Target, RecX regulatory protein from Prevotellaceae (possibly one domain of it): MKITDFNTAFQWASSRCARRETCRKDIETKLRDTELPASVAEAVVERLESEGFIDQARFARAFVHDKFEYDRWGRLKIAQALRLKGIDRKDIESALAETIDEEQYAETLRRLLRSKQQTLRFNPDDKREAYAASQKLLRFAASRGFEPHLVFEAVEQLSDE
Starting binder, a 63-residue minibinder: MIEELLEELLEMLETSKNPKITAEAAEIYIEELFTYNNDGELSKEDFKYFRKEINKAADKMSK

A model of the two together, with the target as the first chain:
Amino acid sequence: MKITDFNTAFQWASSRCARRETCRKDIETKLRDTELPASVAEAVVERLESEGFIDQARFARAFVHDKFEYDRWGRLKIAQALRLKGIDRKDIESALAETIDEEQYAETLRRLLRSKQQTLRFNPDDKREAYAASQKLLRFAASRGFEPHLVFEAVEQLSDE
Amino acid sequence: MIEELLEELLEMLETSKNPKITAEAAEIYIEELFTYNNDGELSKEDFKYFRKEINKAADKMSK
């Protein structure tokens, strides 16, 4: 399908939204790569939102679910990605709170750290090696966007085993 | 958000049984967040400030 006017752009975009939850910025980026005038692209996006094809809060919830469940990202990394997609702070906060179960979140972090620890091949009775391993676990969890209080607690628990 | 993270780290120091070890871990955590660069939210000056405040708090608790 060639995107040459409002109708073809709307047909393309609405079909895309029907297959996968899509945010406003993702559609805007795709339409920017066409020869559409900016005013037409904006009208398409406004129409998509008014008809419910785009809903930023709904997108945020789907995004949080996908990134936590399948990519095992922590909330800080998910929030950063949503900010880059132009999602408002309140929608980000609501999506995180509504979508992630706290007990499951803590268990996922613990499992990630245990799996990472097993790759480190260190002597747990050697205090210098154990400390170095803890530093690597902290870096790994921080890079995946998990909050400090959960990470410190989880790393401490693994060290006490 | 950056200030909230610092407050969280300082709170963990206040409840830590080993404040110097906890401060060292906090520096690692902040360094990793700086490396990921949240659109410049954490500057080199911010990192130095957080490190200084964390160490100051750890020294206070050891007294």
């Amino acid at each position: 399908m060639k995107i040459t006017d409002f109708n073809t752009a709307f047909q393309w975009a609405s079909s895309r939204c029907a297959r996968r939850e899509t945010c406003r910025k993702d559609i805007e980026t795709k339409l920017r790569d066409t020869e559409l005038p900016a005013s037409v692209a904006e009208a398409v996006v406004e129409r998509l939102e008014s008809e419910g094809f785009i809903d930023q809060a709904r997108f945020a919830r789907a995004f949080v679910h996908d990134k936590f469940e399948y990519d095992r990202w922590g909330r800080l990394k998910i929030a950063q990605a949503l900010r880059l997609k132009g999602i408002d702070r309140k929608d980000i906060e609501s999506a995180l709170a509504e979508t992630i179960d706290e007990e499951q979140y803590a268990e996922t972090l613990r499992r990630l750290l245990r799996s990472k620890q097993q790759t480190l091949r260190f002597n747990p009775d050697d205090k210098r090696e154990a400390y170095a391993a803890s530093q690597k676990l902290l870096r790994f969890a921080a890079s995946r966007g998990f909050e400090p209080h959960l990470v410190f607690e989880a790393v401490e628990q693994l060290s006490d085993e | 958000m950056i200030e909230e993270l610092l407050e969280e780290l300082l709170e963990m120091l206040e409840t830590s049984k080993n404040p110097k070890i906890t401060a060292e871990a906090a520096e690692i955590y902040i360094e990793e967040l700086f490396t990921y660069n949240n659109d410049g939210e954490l500057s080199k000056e911010d990192f130095k400030y957080f490190r200084k405040e964390i160490n100051k708090a750890a020294d206070k608790m050891s007294k």

RecX proteins are known as regulators of the recombinase RecA. Everything below, structures and outcomes alike, is computed by a structure prediction model; no assay has measured any of it.

The site on the target is mostly helical. One part is greasy and aromatic: Leu138, Ala142, Pro148, Val151 and Phe152. Around it lie polar and charged groups, including Gln80, Tyr131, Gln135, Arg139 and His149, and a short loop runs through Gly145, Phe146 and Glu147. Leu76, Lys77 and Ala79 sit on a separate helical stretch.

In the starting pose, the binder uses two helices and a loop. From helix 1, Leu5, Glu8, Leu9 and Met12 meet the target's Pro148, with Glu8 also hydrogen-bonding to His149. From helix 2, Tyr29 reaches into the greasy patch, while Glu31 and Glu32 both form salt bridges with the target's Arg139. The loop after helix 2 places Glu41 beside the target's Arg83.

Each mutant is compared with the reference, meaning the best design so far. The starting binder is the first reference.

## Mutant 1: Glu41→Val

Model output for Glu41→Val: improved binding to the target. The mutant becomes the reference.

Residue 41 sits in the binder's loop. As Glu, it forms a salt bridge with the target's Arg83; as Val, it gives that up and lies against the target's Gln80 instead. Nearby, binder Ile21 now touches the target's Tyr131, and the backbone of binder Gly40 hydrogen-bonds to Gln80. A likely reading is that an uncharged, greasy side chain suits this spot better than a charged one, even at the price of a salt bridge.

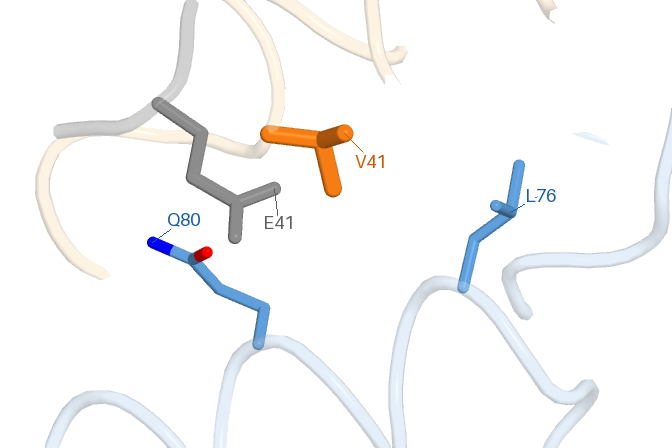
Glu41→Val near the target's Leu76 and Gln80, with the old side chain in gray, the new one in orange and target residues in blue; the old binder is laid onto the new pose. The close-ups each come from a single predicted structure, whose polar contacts are dashed; the text goes by what most predictions agree on, which may be fewer bonds.

## Mutant 2: Ala25→Glu + Ile28→Leu + Leu33→Thr

Entry for this triple mutant: relative to the reference, predicted binding deteriorates. The reference stays as it was.

All three positions are on helix 2. In the reference, Ala25 rests on the target's Phe152, Ile28 covers Gln135, Leu138 and Arg139, and Leu33 touches Leu76. The mutant's predicted pose is too uncertain to give reliable new contacts. Glu25 would bring a charge towards the aromatic Phe152, which may contribute, but the three substitutions arrive together and the loss can't be assigned to any one of them.

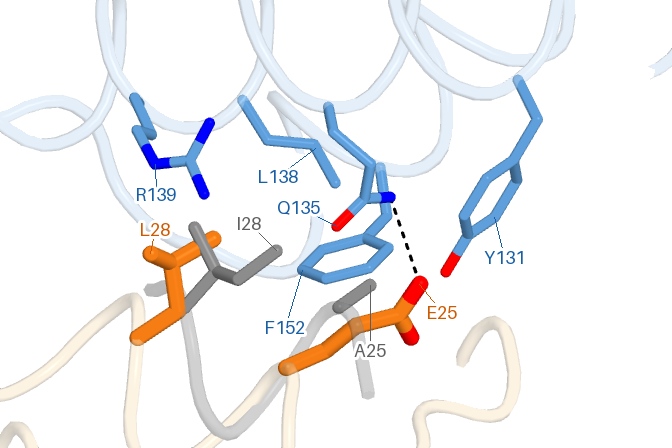
Ala25→Glu and Ile28→Leu, shown with the target's Tyr131, Gln135, Leu138, Arg139 and Phe152.

## Mutant 3: Leu5→Ile + Ala25→Trp + Tyr29→Trp

Here's my read on this triple mutant: probably a large loss in affinity, going by the model. The reference is kept.

In the reference, Leu5 on helix 1 meets the target's Pro148, and Ala25 on helix 2 meets Phe152. Tyr29 does much more: it covers Ala142, Glu147, Pro148 and Phe152, and its side chain hydrogen-bonds to the backbone of Phe146. Again the mutant's pose is too uncertain to compare contacts. Two of the substitutions add large aromatic groups where the fit is already close, a possible source of trouble, but nothing here separates the three.

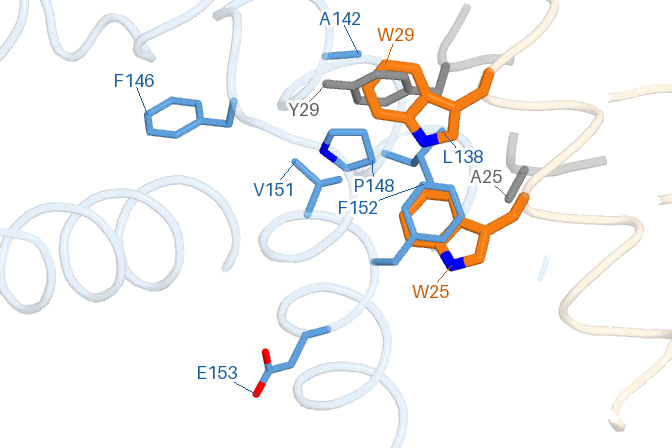
Tyr29→Trp and Ala25→Trp, with the mutant laid onto the earlier design's pose, near the target's Leu138, Ala142, Phe146, Pro148, Val151, Phe152 and Glu153.

## Mutant 4: Gly40→Ser

With Gly40→Ser in place, predicted binding rises. This mutant is the new reference.

Residue 40 is the loop neighbor of Val41. Its backbone hydrogen bond to the target's Gln80 is present before and after, so the new side chain adds no target contact of its own. Two contacts even disappear: binder Ile21 with Tyr131, and binder Val41 with Gln80. The contacts therefore don't explain the gain.

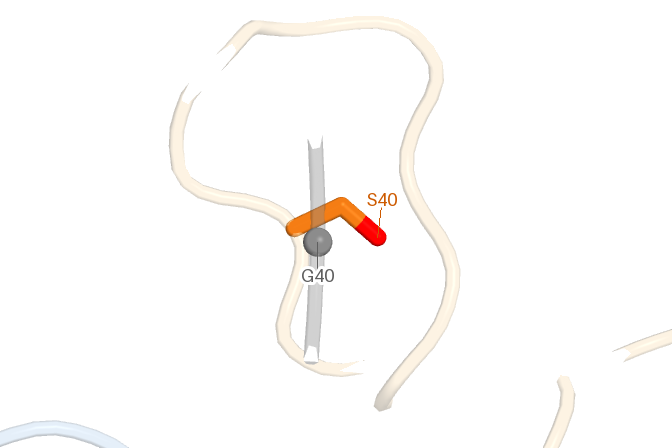
Gly40→Ser in the binder's loop, with no target residue close enough to be drawn.

## Mutant 5: Glu8→Gly

Model output for Glu8→Gly: impaired binding to the target. The reference is unchanged.

Glu8, on helix 1, lies against the target's Pro148 and His149, and hydrogen-bonds to both the side chain and the backbone of His149. Gly has no side chain to do any of this, and residue 8 loses its steady contact with the target. Elsewhere, binder Ile28 lets go of Leu138 and binder Tyr29 of Glu147. The loss of the polar side chain over His149 is the probable cause.

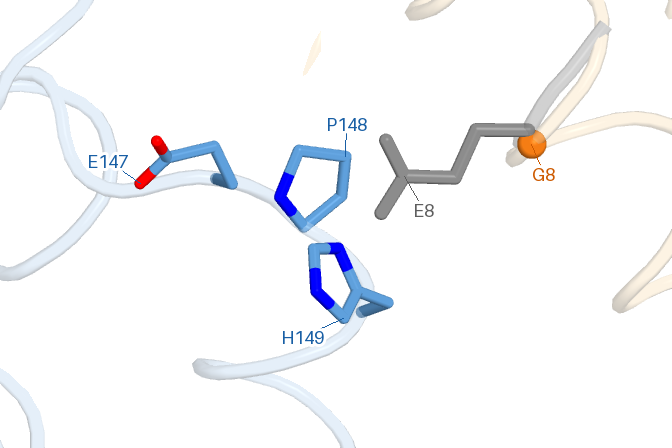
Glu8→Gly, shown with the target's Glu147, Pro148 and His149.

## Mutant 6: Met12→Phe

Entry for Met12→Phe: relative to the reference, predicted binding deteriorates. The reference carries on.

Met12, one turn along helix 1 from residue 8, spans three target residues: Pro148, His149 and Phe152. Phe12 keeps only Phe152. Binder Leu9 gains a contact with that same Phe152, but this doesn't appear to compensate. The bulkier aromatic ring probably fits this crowded spot less well than Met does.

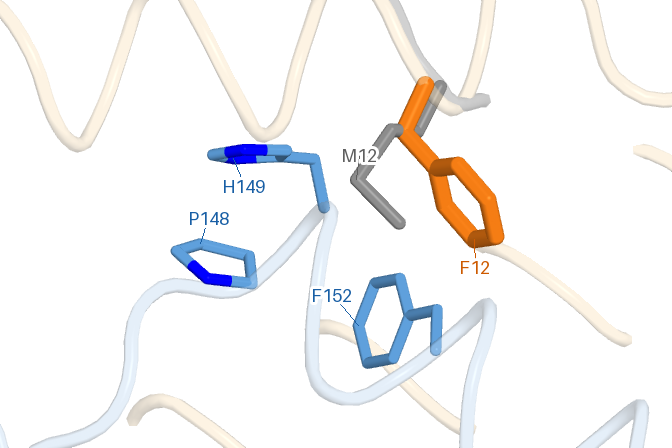
Met12→Phe, shown with the target's Pro148, His149 and Phe152.

## Mutant 7: Leu33→Ile

Here's my read on Leu33→Ile: probably a loss in affinity, as the model sees it. The reference stays.

Leu33, near the end of helix 2, makes only light contact with the target's Leu76 and Ala142. Ile33 keeps a light touch on Ala142 and loses Leu76. The two side chains are equally large and equally greasy, so the difference must lie in shape. The missing Leu76 contact points the right way, but it was so slight that it may not be the whole story.

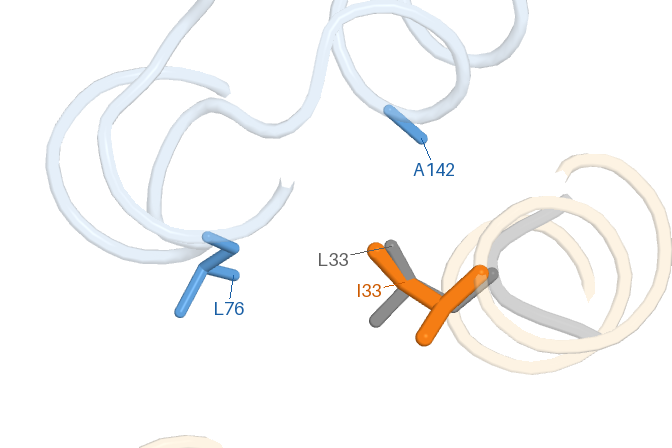
Leu33→Ile, shown with the target's Leu76 and Ala142.

## Mutant 8: Glu8→Gln

With Glu8→Gln in place, predicted binding stays level. The substitution is not carried forward.

Gln8 still lies against the target's Pro148 and His149 and still hydrogen-bonds to the His149 side chain; only the bond to the His149 backbone goes. Compare this with Gly at the same position. The inference is that residue 8 needs a polar side chain with some reach, but not a negative charge.

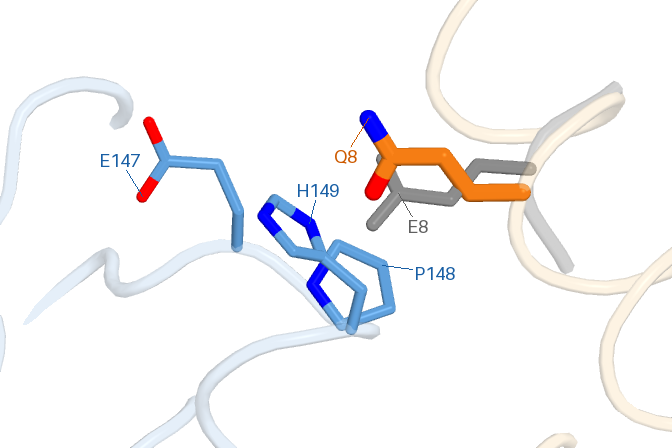
Glu8→Gln, shown with the target's Glu147, Pro148 and His149.

## Mutant 9: Glu31→Ala

Model output for Glu31→Ala: unaltered binding to the target. The reference remains in use.

Glu31 on helix 2 forms a salt bridge with the target's Arg139. Ala31 can't, and makes no steady contact at all. Binder Glu32 also pairs with Arg139 in the starting pose, so one acidic partner may be enough for that arginine.

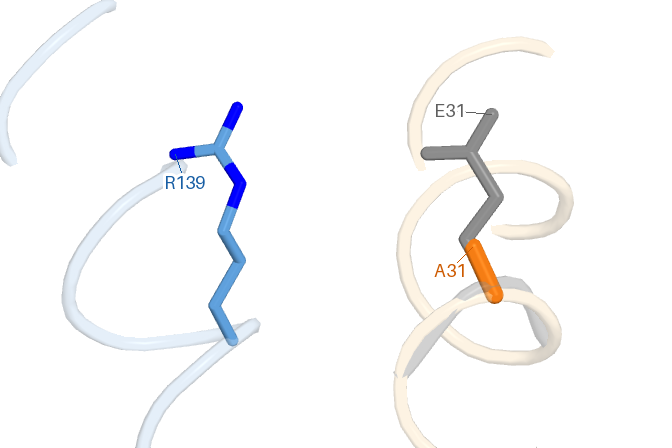
Glu31→Ala, shown with the target's Arg139.

## Mutant 10: Met1→Trp

Entry for Met1→Trp: relative to the reference, predicted binding deteriorates. The reference holds.

Met1, at the binder's flexible start, touches the target's Leu76 and Ala79. Trp1 keeps both and adds Arg83, while binder Glu4 gains a salt bridge with Arg89. On contacts alone this mutant should look better, so they don't explain the result. It is a useful warning against simply counting interactions.

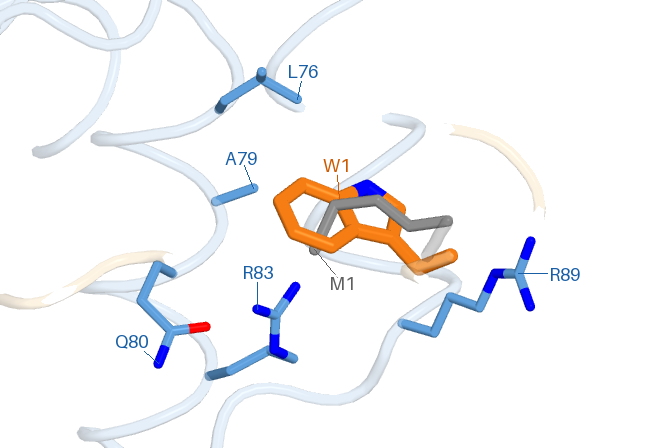
Met1→Trp, shown with the target's Leu76, Ala79, Gln80, Arg83 and Arg89.

## Mutant 11: Val41→Ile

Here's my read on Val41→Ile: probably a gain in affinity, by the model's estimate. This mutant becomes the reference.

We return to the loop position first changed from Glu. Val41 touches the target's Leu76; Ile41 touches Leu76 and Gln80. Ile is slightly larger and just as greasy, and that extra size probably lets it cover both.

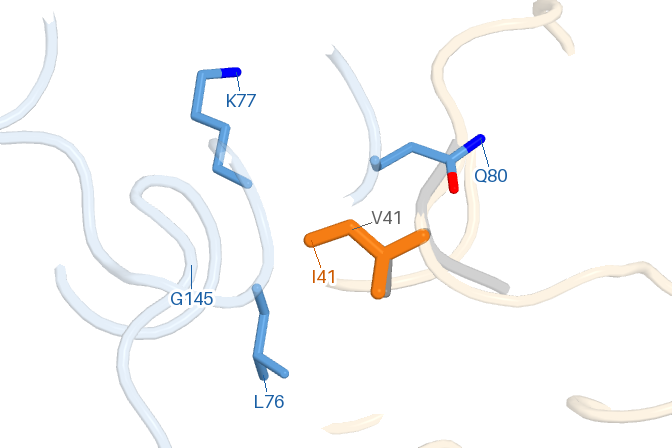
Val41→Ile, shown with the target's Leu76, Lys77, Gln80 and Gly145.

## Mutant 12: Leu5→Ile + Glu8→Gln + Met12→Ile

With these three substitutions in place, predicted binding rises. The triple mutant is the new reference.

All three are on helix 1. Residue 5 moves from the target's Pro148 to Leu76. Gln8 stays on Pro148 and His149, now hydrogen-bonding to the His149 backbone but not its side chain. Ile12 keeps all three of Met12's partners: Pro148, His149 and Phe152. Binder Leu9 gains Phe152, and binder Glu11 gains a hydrogen bond to His149. Glu8→Gln alone was level in an earlier reference, which hints that the gain depends on the other two or on the combination. Neither of those was tried alone, so the credit stays shared.

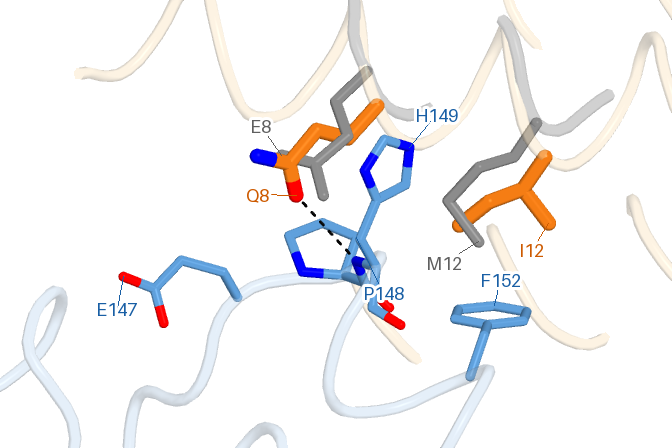
Glu8→Gln and Met12→Ile, shown with the target's Glu147, Pro148, His149 and Phe152.

## Mutant 13: Asp39→Leu

Model output for Asp39→Leu: unaltered binding to the target. The reference stands.

Asp39, in the loop, only grazes the target's Gln80 and Leu84. Leu39 covers Gln80, Ala81 and Leu84, and its backbone hydrogen-bonds to Gln80. Binder Leu33 gains Leu76, and binder Asn37 gains hydrogen bonds to Lys77 and to the backbone of Ser143. Against that, binder Tyr29 loses Leu138. Why so many additions bring no predicted benefit is not clear from the contacts.

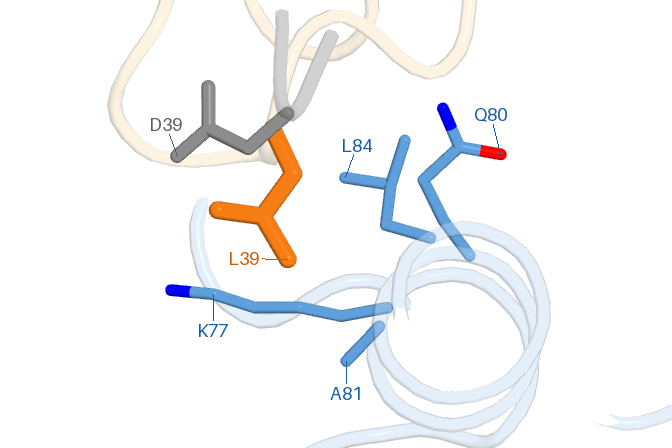
Asp39→Leu, shown with the target's Lys77, Gln80, Ala81 and Leu84.

## Mutant 14: Ala58→Phe

Entry for Ala58→Phe: relative to the reference, predicted binding persists unchanged. The reference is kept.

Residue 58 is on helix 3 and has no steady contact with the target, as Ala or as Phe. Even a large aromatic side chain finds nothing to meet from here, which fits the flat result.

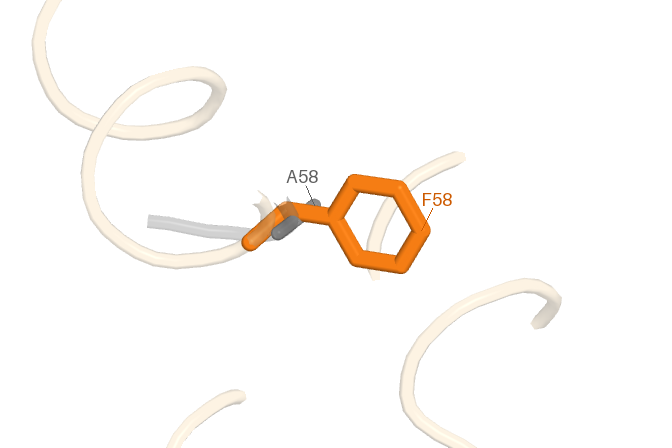
Ala58→Phe on helix 3, with no target residue close enough to be drawn.

## Mutant 15: Ala25→Leu

Here's my read on Ala25→Leu: probably no real difference in predicted affinity. The reference is unchanged.

Ala25 touches only the target's Phe152. Leu25 adds Tyr131, Gln135 and Leu138. The larger greasy side chain is evidently tolerated, yet its extra contacts bring no predicted gain, and the model gives no clear reason why.

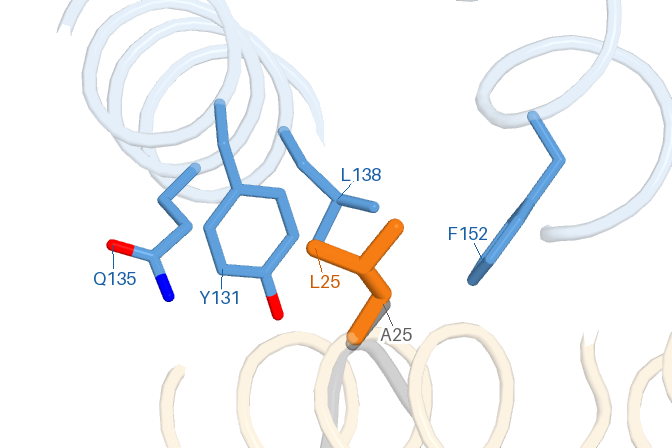
Ala25→Leu, shown with the target's Tyr131, Gln135, Leu138 and Phe152.

## Mutant 16: Ile21→Met

With Ile21→Met in place, predicted binding stays level. The reference is not replaced.

At the start of helix 2, residue 21 touches the target's Tyr131 as Ile and as Met. Both are greasy and similar in size, so the swap probably changes little that matters.

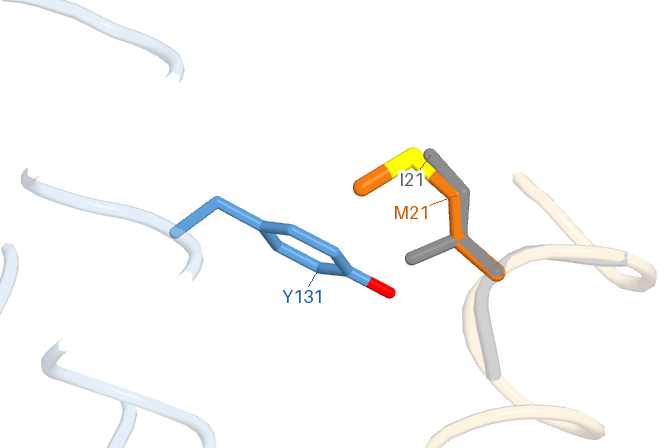
Ile21→Met, shown with the target's Tyr131.

## The final design

The best design overall is the triple mutant of helix 1, built on the earlier loop changes. Against the starting binder it carries Leu5→Ile, Glu8→Gln, Met12→Ile, Gly40→Ser and Glu41→Ile, and its predicted binding is far better.

Final binder: MIEEILEQLLEILETSKNPKITAEAAEIYIEELFTYNNDSILSKEDFKYFRKEINKAADKMSK

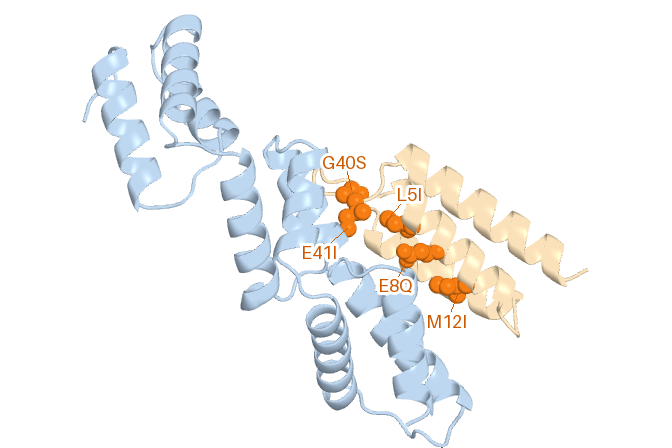
The whole final complex, with the target in pale blue, the binder in pale orange and the side chains that differ from the start as orange spheres.

## What this target wants from a binder

The predictions favor a greasy, branched side chain at loop position 41, facing the target's Leu76 and Gln80: Val beats Glu, and Ile beats Val. Beside it, Ser is preferred to Gly at position 40, for reasons the contacts don't show.

On helix 1, position 8 wants a polar side chain that reaches the target's His149. Glu and Gln both serve; Gly does not. Position 12 wants a greasy, non-aromatic side chain against Pro148, His149 and Phe152. Met works, Phe is worse, and Ile does well, though only as part of a triple mutant. Ile at position 5 appears in one winning and one losing combination, so its own effect is open.

On helix 2, Tyr29 joins the greasy patch to the Phe146 backbone and is best left alone, although Trp was tried there only in company. Leu is preferred to Ile at position 33. Position 25 accepts Ala or Leu, while Glu and Trp appear there only in losing combinations. Glu32 keeps a salt bridge with the target's Arg139 in the final design; Glu31 seems dispensable.

What to avoid, on these predictions, is a bulky aromatic at position 1 or 12, a bare Gly at position 8, and the assumption that more contacts mean better binding: Trp1, Leu39 and Leu25 all add contacts without any predicted gain.